The target is a PqqD family protein from the Bacteroidota/Chlorobiota group, possibly a single domain of it. Its site combines hydrophobic helical surfaces with an exposed strand and charged loops.

Target sequence: MEMFKKKNIYEGLNLLDLKPVRTFEFVIQDDYKVTLLIPKFRDKILGKYLQPIIKKKFFKVKLDTLGSFVWLNCDGQTTVRELAEKLKKQFGDAAEPADERVARFIQQLYRGDCITFNI

The starting binder has 67 residues: QFFIEPIDEEEMREFLAEIRRFIRALRNSPSSDPELIRLIIRKLERLLERVEREGFYYFYFNGYYNQ

Modelled complex:
Amino acid sequence: MEMFKKKNIYEGLNLLDLKPVRTFEFVIQDDYKVTLLIPKFRDKILGKYLQPIIKKKFFKVKLDTLGSFVWLNCDGQTTVRELAEKLKKQFGDAAEPADERVARFIQQLYRGDCITFNI
Amino acid sequence: QFFIEPIDEEEMREFLAEIRRFIRALRNSPSSDPELIRLIIRKLERLLERVEREGFYYFYFNGYYNQ
């Protein structure tokens, strides 16, 4: 399941107790949704030799309203459990099942290097 | 359902085409460092294979660069 060594250091921990930290740049669009700026070449070699010469540096991945709220609260001080609680408080039934959806989203962001975890 | 709006598959296809052009250009050009060029080509080919097998979502989020 995990992609490299730093993911394995969280083995045995409850994901809900981890505190996500954003690692990539993003912009807030006019509709208040977040767009992630994901580097096209994250590999060490391709990033060194090809990333500097490509015209369009980033993939742009737009988050929906719920994803944008979660992303903006990934400040390194808020647990995944708290993110789900905040999402449910803000959006009610539209967020349900909040714990499962937030946890899945956080795992996907982690696999894509969009976040790491504090502590 | 994943908190992400639909992904622009046309942009991804254009990027894959750009990668294929890089590979062709690298193969057809003289180089002072042929081992580096071969490494770059191999990594680009693996990237194409991963995206073709795993789809564009894997390319964006599943860390296709990590083993």

The structures and binding effects described here may be plausible, but all are computed, not measured. Replacements are always in the binder, and three-letter names denote target residues unless marked otherwise. The starting binder is the first working design.

Round 1 changes phenylalanine 3 to leucine, isoleucine 4 to tyrosine, leucine 44 to methionine and glutamine 67 to leucine. The phenylalanine fills a pocket lined by Leu66, Gly67, Leu87, Arg101, Val102 and Phe105. Predicted affinity holds steady, so the working design stays. Leucine 3 keeps only its backbone bond to Asp64, but the binder shifts and its Phe2 takes over part of the pocket, probably compensating.

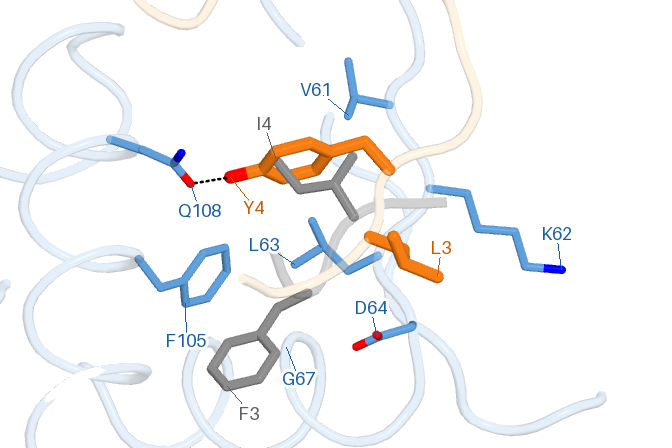
Phenylalanine 3 to leucine and isoleucine 4 to tyrosine near Val61, Asp64 and Phe105, with old side chains gray, new ones orange and target residues blue. Only one of the repeated predictions is pictured each time, with dashes for its possible hydrogen bonds; only those that persist from model to model count as bonds in the text.

Round 2 changes phenylalanine 3 to tryptophan, glutamate 5 to aspartate, leucine 47 to valine and asparagine 62 to glutamine. The glutamate forms a salt bridge with Lys33. Predicted binding is about the same, and the set is dropped. Tryptophan keeps the pocket contacts, while the shorter aspartate loses the bridge but retains a backbone bond to Lys62.

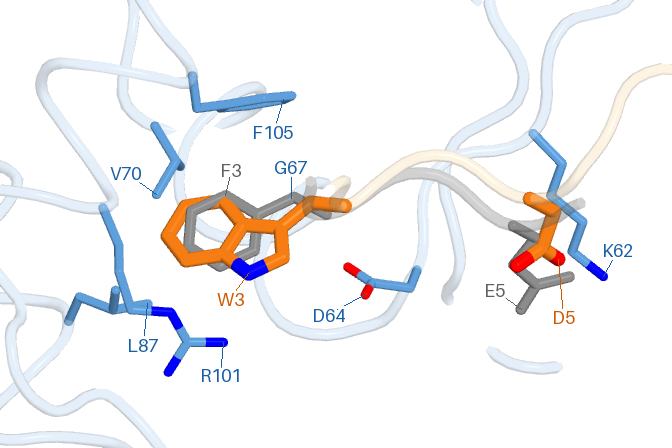
Phenylalanine 3 to tryptophan and glutamate 5 to aspartate, with Lys62, Asp64 and Phe105.

Round 3 combines phenylalanine 3 to methionine, glutamate 5 to aspartate, phenylalanine 15 to isoleucine and lysine 43 to asparagine. Phenylalanine 15 rests against Lys40, Phe41 and Phe59, while the lysine pairs with Asp43 and lies along Ile45 and Leu46. Predicted affinity falls sharply. No reliable binding arrangement emerges, so contacts cannot explain the loss, though weakening several anchors at once is a plausible cause.

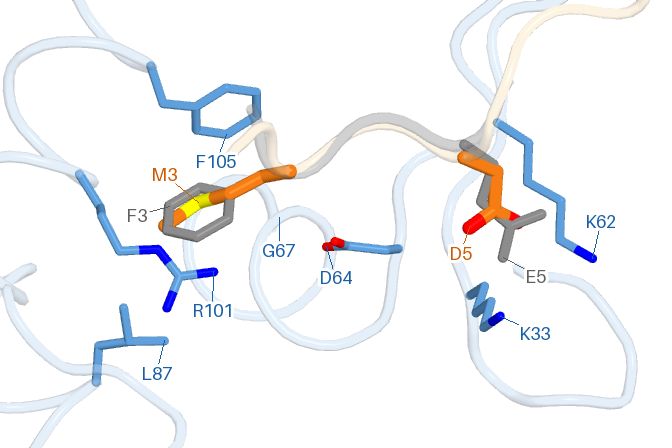
Phenylalanine 3 to methionine and glutamate 5 to aspartate, with Lys33, Asp64 and Phe105.

Round 4 changes lysine 43 to tryptophan and asparagine 62 to aspartate, the latter replacing a hydrogen-bond partner of Arg111. The result is a poorer predicted binder. Aspartate forms a salt bridge with Arg111, but tryptophan touches only Leu46. The new charge pair apparently cannot offset what is lost around Asp43 and Ile45.

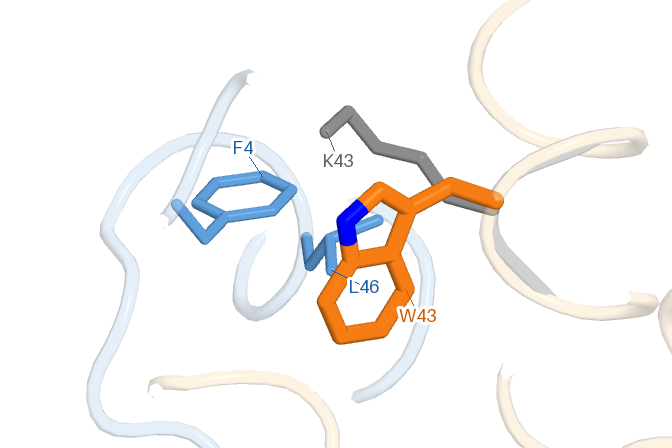
Lysine 43 to tryptophan near Phe4 and Leu46, with the old binder laid onto the new pose.

Round 5 brings glutamine 1 to glutamate, glutamate 18 to leucine, leucine 44 to phenylalanine and tyrosine 65 to proline. Leucine 44 nestles among Phe41, Leu46 and Leu50, and the tyrosine contacts Phe41, Arg42 and the Lys40 backbone. Together they are predicted to diminish binding. Leucine 18 reaches Ile53 and Ile54, but phenylalanine misses Phe41 and proline makes no lasting contact, so reduced coverage of the Phe41 loop may be responsible.

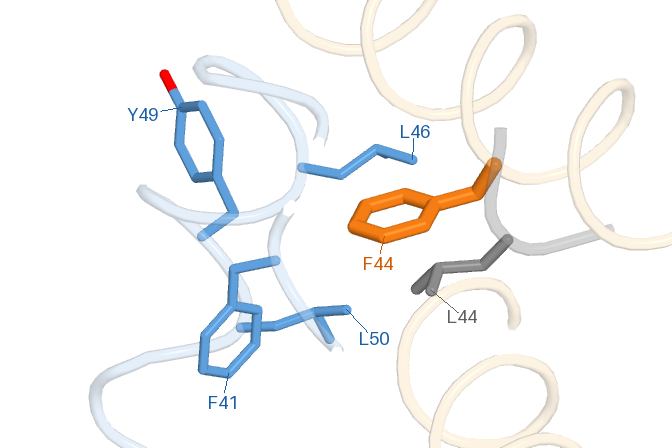
Leucine 44 to phenylalanine among Phe41, Leu46, Tyr49 and Leu50.

Round 6 pairs leucine 39 to alanine with leucine 44 to tyrosine. Leucine 39 lies against Ile45. Predicted affinity falls. Alanine no longer reaches Ile45, and tyrosine gains a hydrogen bond to Asp43 but leaves Leu50. One polar bond is probably poor payment for this lost hydrophobic packing.

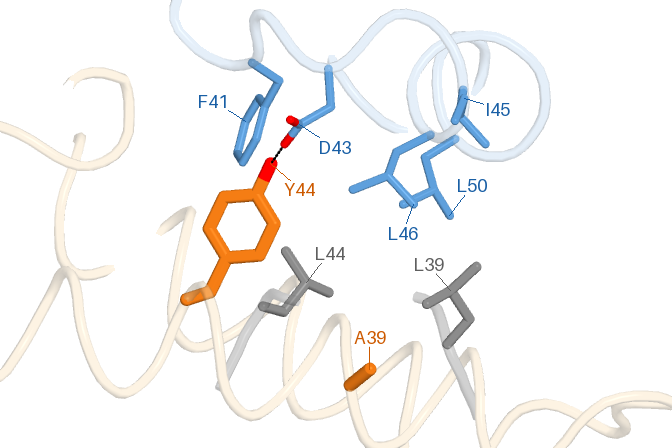
Leucine 44 to tyrosine and leucine 39 to alanine, with Asp43, Ile45 and Leu50.

Round 7 changes glutamate 5 to lysine and lysine 43 to asparagine, replacing the partners of Lys33 and Asp43. This is a far poorer predicted binder. The new lysine puts positive charge beside Lys33, and asparagine merely grazes Leu46. Repulsion on top of two lost salt bridges is a likely explanation.

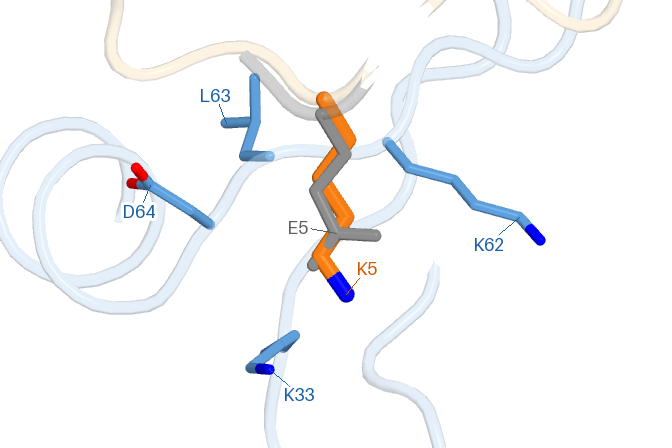
Glutamate 5 to lysine beside Lys33, Lys62 and Asp64.

Round 8 changes the pocket's phenylalanine 3 to tyrosine, and glutamate 11 to alanine, where the glutamate only brushes Phe58, Phe59 and Lys60. Predicted affinity is essentially unchanged, and neither is kept. Tyrosine retains most pocket contacts, suggesting that similar rings are interchangeable here, and position 11 has little to lose.

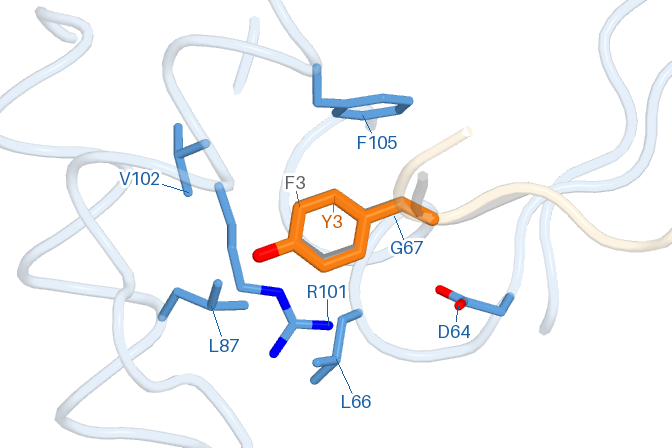
Phenylalanine 3 to tyrosine among Leu66, Leu87, Arg101 and Phe105.

Round 9 changes lysine 43 to leucine and leucine 44 to arginine, two neighbors that share Leu46. The pair is predicted to diminish binding. Leucine 43 touches only Leu46, and arginine finds no stable partner. Moving the positive charge along by one residue seems to suit neither Asp43 nor the hydrophobic patch.

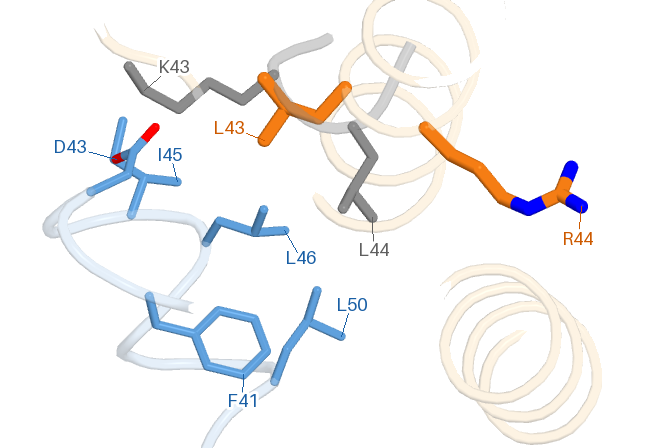
Lysine 43 to leucine and leucine 44 to arginine, with Phe41, Asp43 and Leu46.

Round 10 changes phenylalanine 2 to leucine, phenylalanine 3 to aspartate, leucine 36 to isoleucine and phenylalanine 61 to leucine. Position 2 only skims Phe105 and Gln108, while position 3 occupies the pocket. Predicted binding stays level, and the working design stands. Aspartate leaves the pocket and leucine 2 moves in against Leu66, Arg101, Val102 and Phe105. As in round 1, a hydrophobic neighbor appears able to stand in.

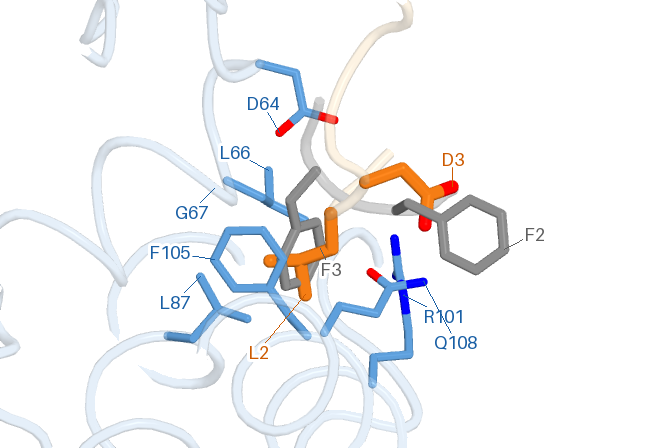
Phenylalanine 3 to aspartate and phenylalanine 2 to leucine, with Leu66, Arg101 and Phe105.

Round 11 changes phenylalanine 2 to isoleucine and leucine 26 to phenylalanine. The first has just glancing contacts, and the second no steady ones. Predicted affinity rises, and this becomes the working design. Isoleucine settles against Arg101, Arg104 and Phe105, with a backbone hydrogen bond to Gln108, while the new ring reaches Leu50. Both enlarge the interface without emptying the pocket, and either could explain the gain.

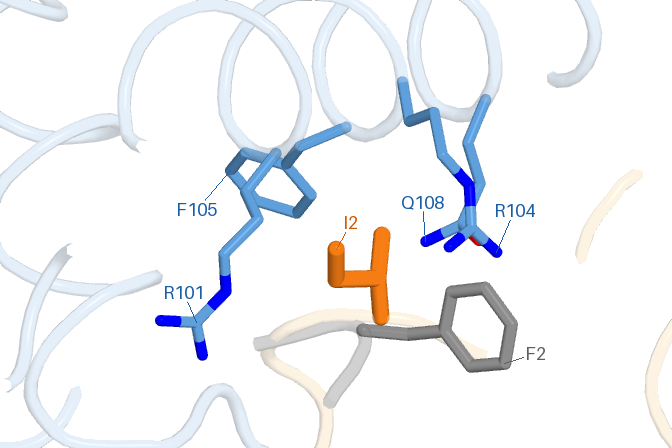
Phenylalanine 2 to isoleucine beside Arg101, Arg104, Phe105 and Gln108.

Round 12 introduces isoleucine 7 to proline, isoleucine 40 to methionine, leucine 47 to methionine and asparagine 66 to arginine. Isoleucine 40 now touches only Tyr49, and leucine 47 touches Phe41. The variant is a better predicted binder, and all four are carried forward. Methionine 40 spans Ile45, Leu46 and Tyr49, methionine 47 keeps Phe41, and the other two make no steady contact. The longer, flexible chain at position 40 may help most, though it is not tested alone.

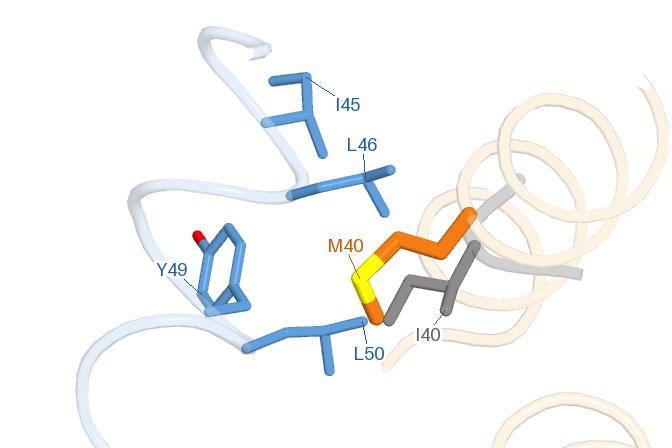
Isoleucine 40 to methionine among Ile45, Leu46, Tyr49 and Leu50.

Round 13 changes isoleucine 2 to tyrosine, lysine 43 to arginine, tyrosine 60 to leucine and glutamine 67 to histidine. The lysine still pairs with Asp43, and tyrosine 60 covers Phe59 and Val61. Predicted affinity is comparable, so none is adopted. Arginine preserves the salt bridge and packing, as expected of another long, positive side chain. Leucine keeps Phe59, and the looser fit of tyrosine 2 carries no evident net cost.

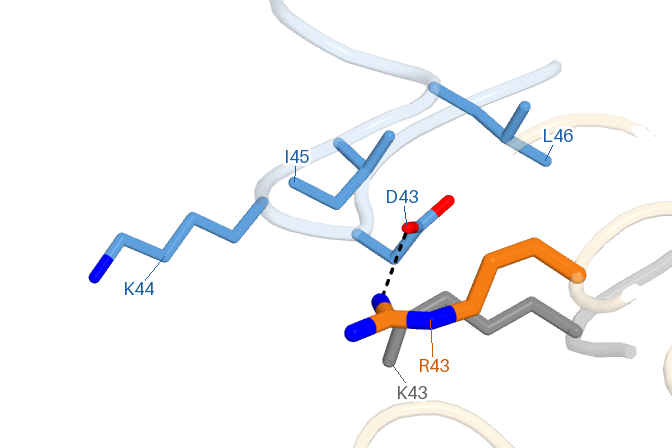
Lysine 43 to arginine beside Asp43, Ile45 and Leu46.

Round 14 changes leucine 36 to phenylalanine, leucine 44 to methionine, phenylalanine 61 to threonine and arginine 66 to glutamate. The first three touch Tyr49, the Phe41 patch and Gln108, respectively. Predicted affinity drops. Methionine loses Phe41, threonine makes only faint contacts, and packing on Ile45 thins. Since methionine 44 is tolerated in round 1, the cost probably involves the other replacements.

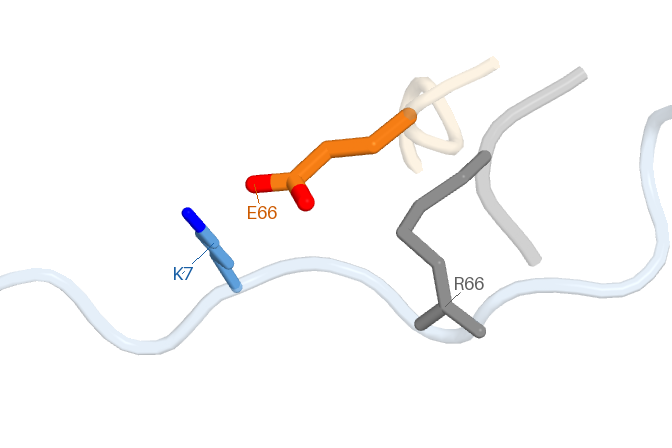
Arginine 66 to glutamate near Lys7, with the old binder laid onto the new pose.

Round 15 combines isoleucine 2 to aspartate, glutamate 11 to leucine, glutamate 18 to tryptophan and lysine 43 to asparagine. In the working design, glutamate 11 bonds to the Lys60 backbone and glutamate 18 pairs with Lys40. These replacements are predicted to diminish binding. Aspartate pairs with Arg101, and tryptophan reaches Phe41, Leu50 and Ile54. Those gains seem outweighed by the lost packing at position 2 and the lost bonds to Lys40, Asp43 and Lys60.

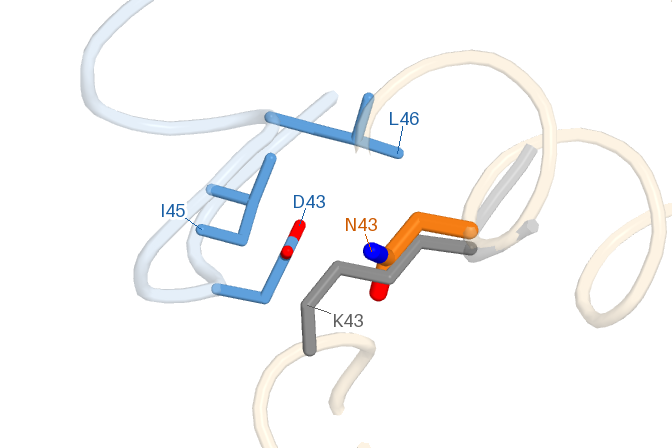
Lysine 43 to asparagine beside Asp43, Ile45 and Leu46.

Round 16 changes phenylalanine 3 to asparagine and tyrosine 57 to phenylalanine. The former fills the pocket, while the latter currently lacks a steady partner. Predicted binding hardly moves, and the pair is set aside. Asparagine holds only Asp64, but the binder shifts so that its Ile2 reaches Leu66 and its Ile4 reaches Phe105, and the new ring meets Gln108. Neighbors again appear to compensate.

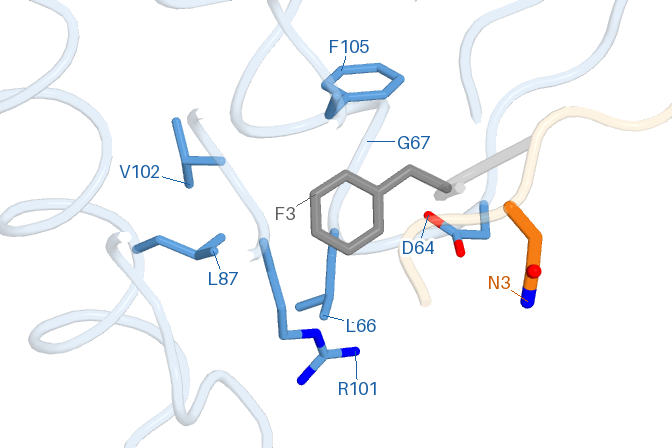
Phenylalanine 3 to asparagine, with Asp64, Leu66 and Phe105.

Round 17 changes glutamate 18 to methionine, lysine 43 to asparagine, phenylalanine 59 to tryptophan and tyrosine 60 to methionine. The first two form salt bridges, and both rings lean on the target's Phe59. Predicted affinity stays about the same, leaving the working design in place. Both bridges vanish, but methionine 18 gains Phe41 and the other new hydrophobic chains keep Phe59 covered. Losing the Asp43 bridge can therefore be tolerated, perhaps through added packing, though the contacts do not settle why.

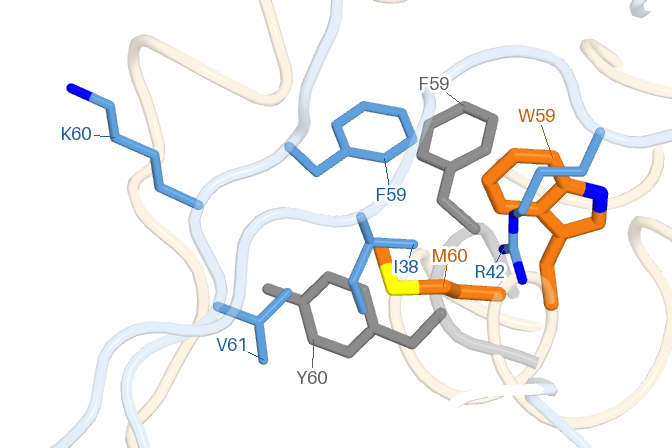
Tyrosine 60 to methionine and phenylalanine 59 to tryptophan, with the target's Arg42, Phe59 and Val61.

Round 18 changes glutamine 1 to glutamate, glutamate 5 to glutamine, lysine 43 to aspartate and leucine 44 to histidine. The last three engage Lys33, Asp43 and the Phe41 patch. Predicted affinity falls steeply. The binder shifts, both salt bridges disappear and histidine only grazes Leu50. Aspartate makes no stable contact, plausibly because the target's Asp43 repels it.

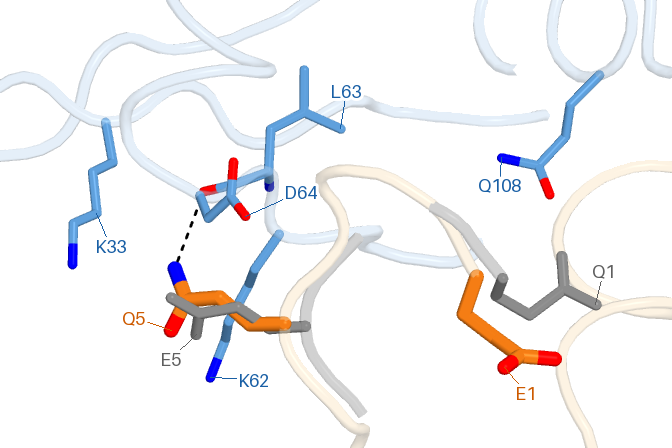
Glutamate 5 to glutamine and glutamine 1 to glutamate, with Lys33, Lys62 and Gln108.

The best predicted binder overall carries the replacements from rounds 11 and 12: QIFIEPPDEEEMREFLAEIRRFIRAFRNSPSSDPELIRLMIRKLERMLERVEREGFYYFYFNGYYRQ

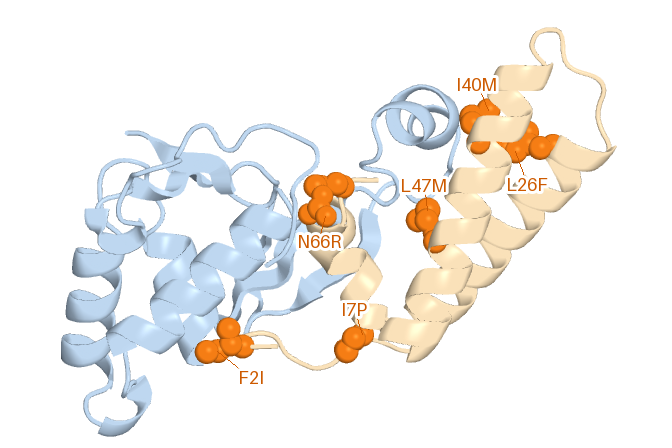
The whole final complex, with the target pale blue, the binder pale orange and side chains that differ from the start as orange spheres.

The predictions favor broad hydrophobic coverage of Phe41, Ile45, Leu46, Tyr49 and Leu50, supplied by the binder's Phe22, Phe26, Leu36, Leu39, Met40, Leu44 and Met47, with its Phe15 and positions 59 and 60 covering the target's Phe59. Near Phe105, they favor the binder's Ile2 beside an aromatic residue at position 3, although neighboring hydrophobic residues can stand in for that ring. Backbone bonds to Lys62 and Asp64 hold this end alongside the target's strand.

The favored charges are glutamate at binder position 5, facing Lys33, and lysine or arginine at 43, facing Asp43. Either bridge can be lost in some settings, but all three large predicted losses replace both residues together. The predictions also argue against placing like charges opposite these partners, trimming the binder's Leu39, or putting aromatic or charged side chains at its position 44, although each of these is tested only alongside other replacements.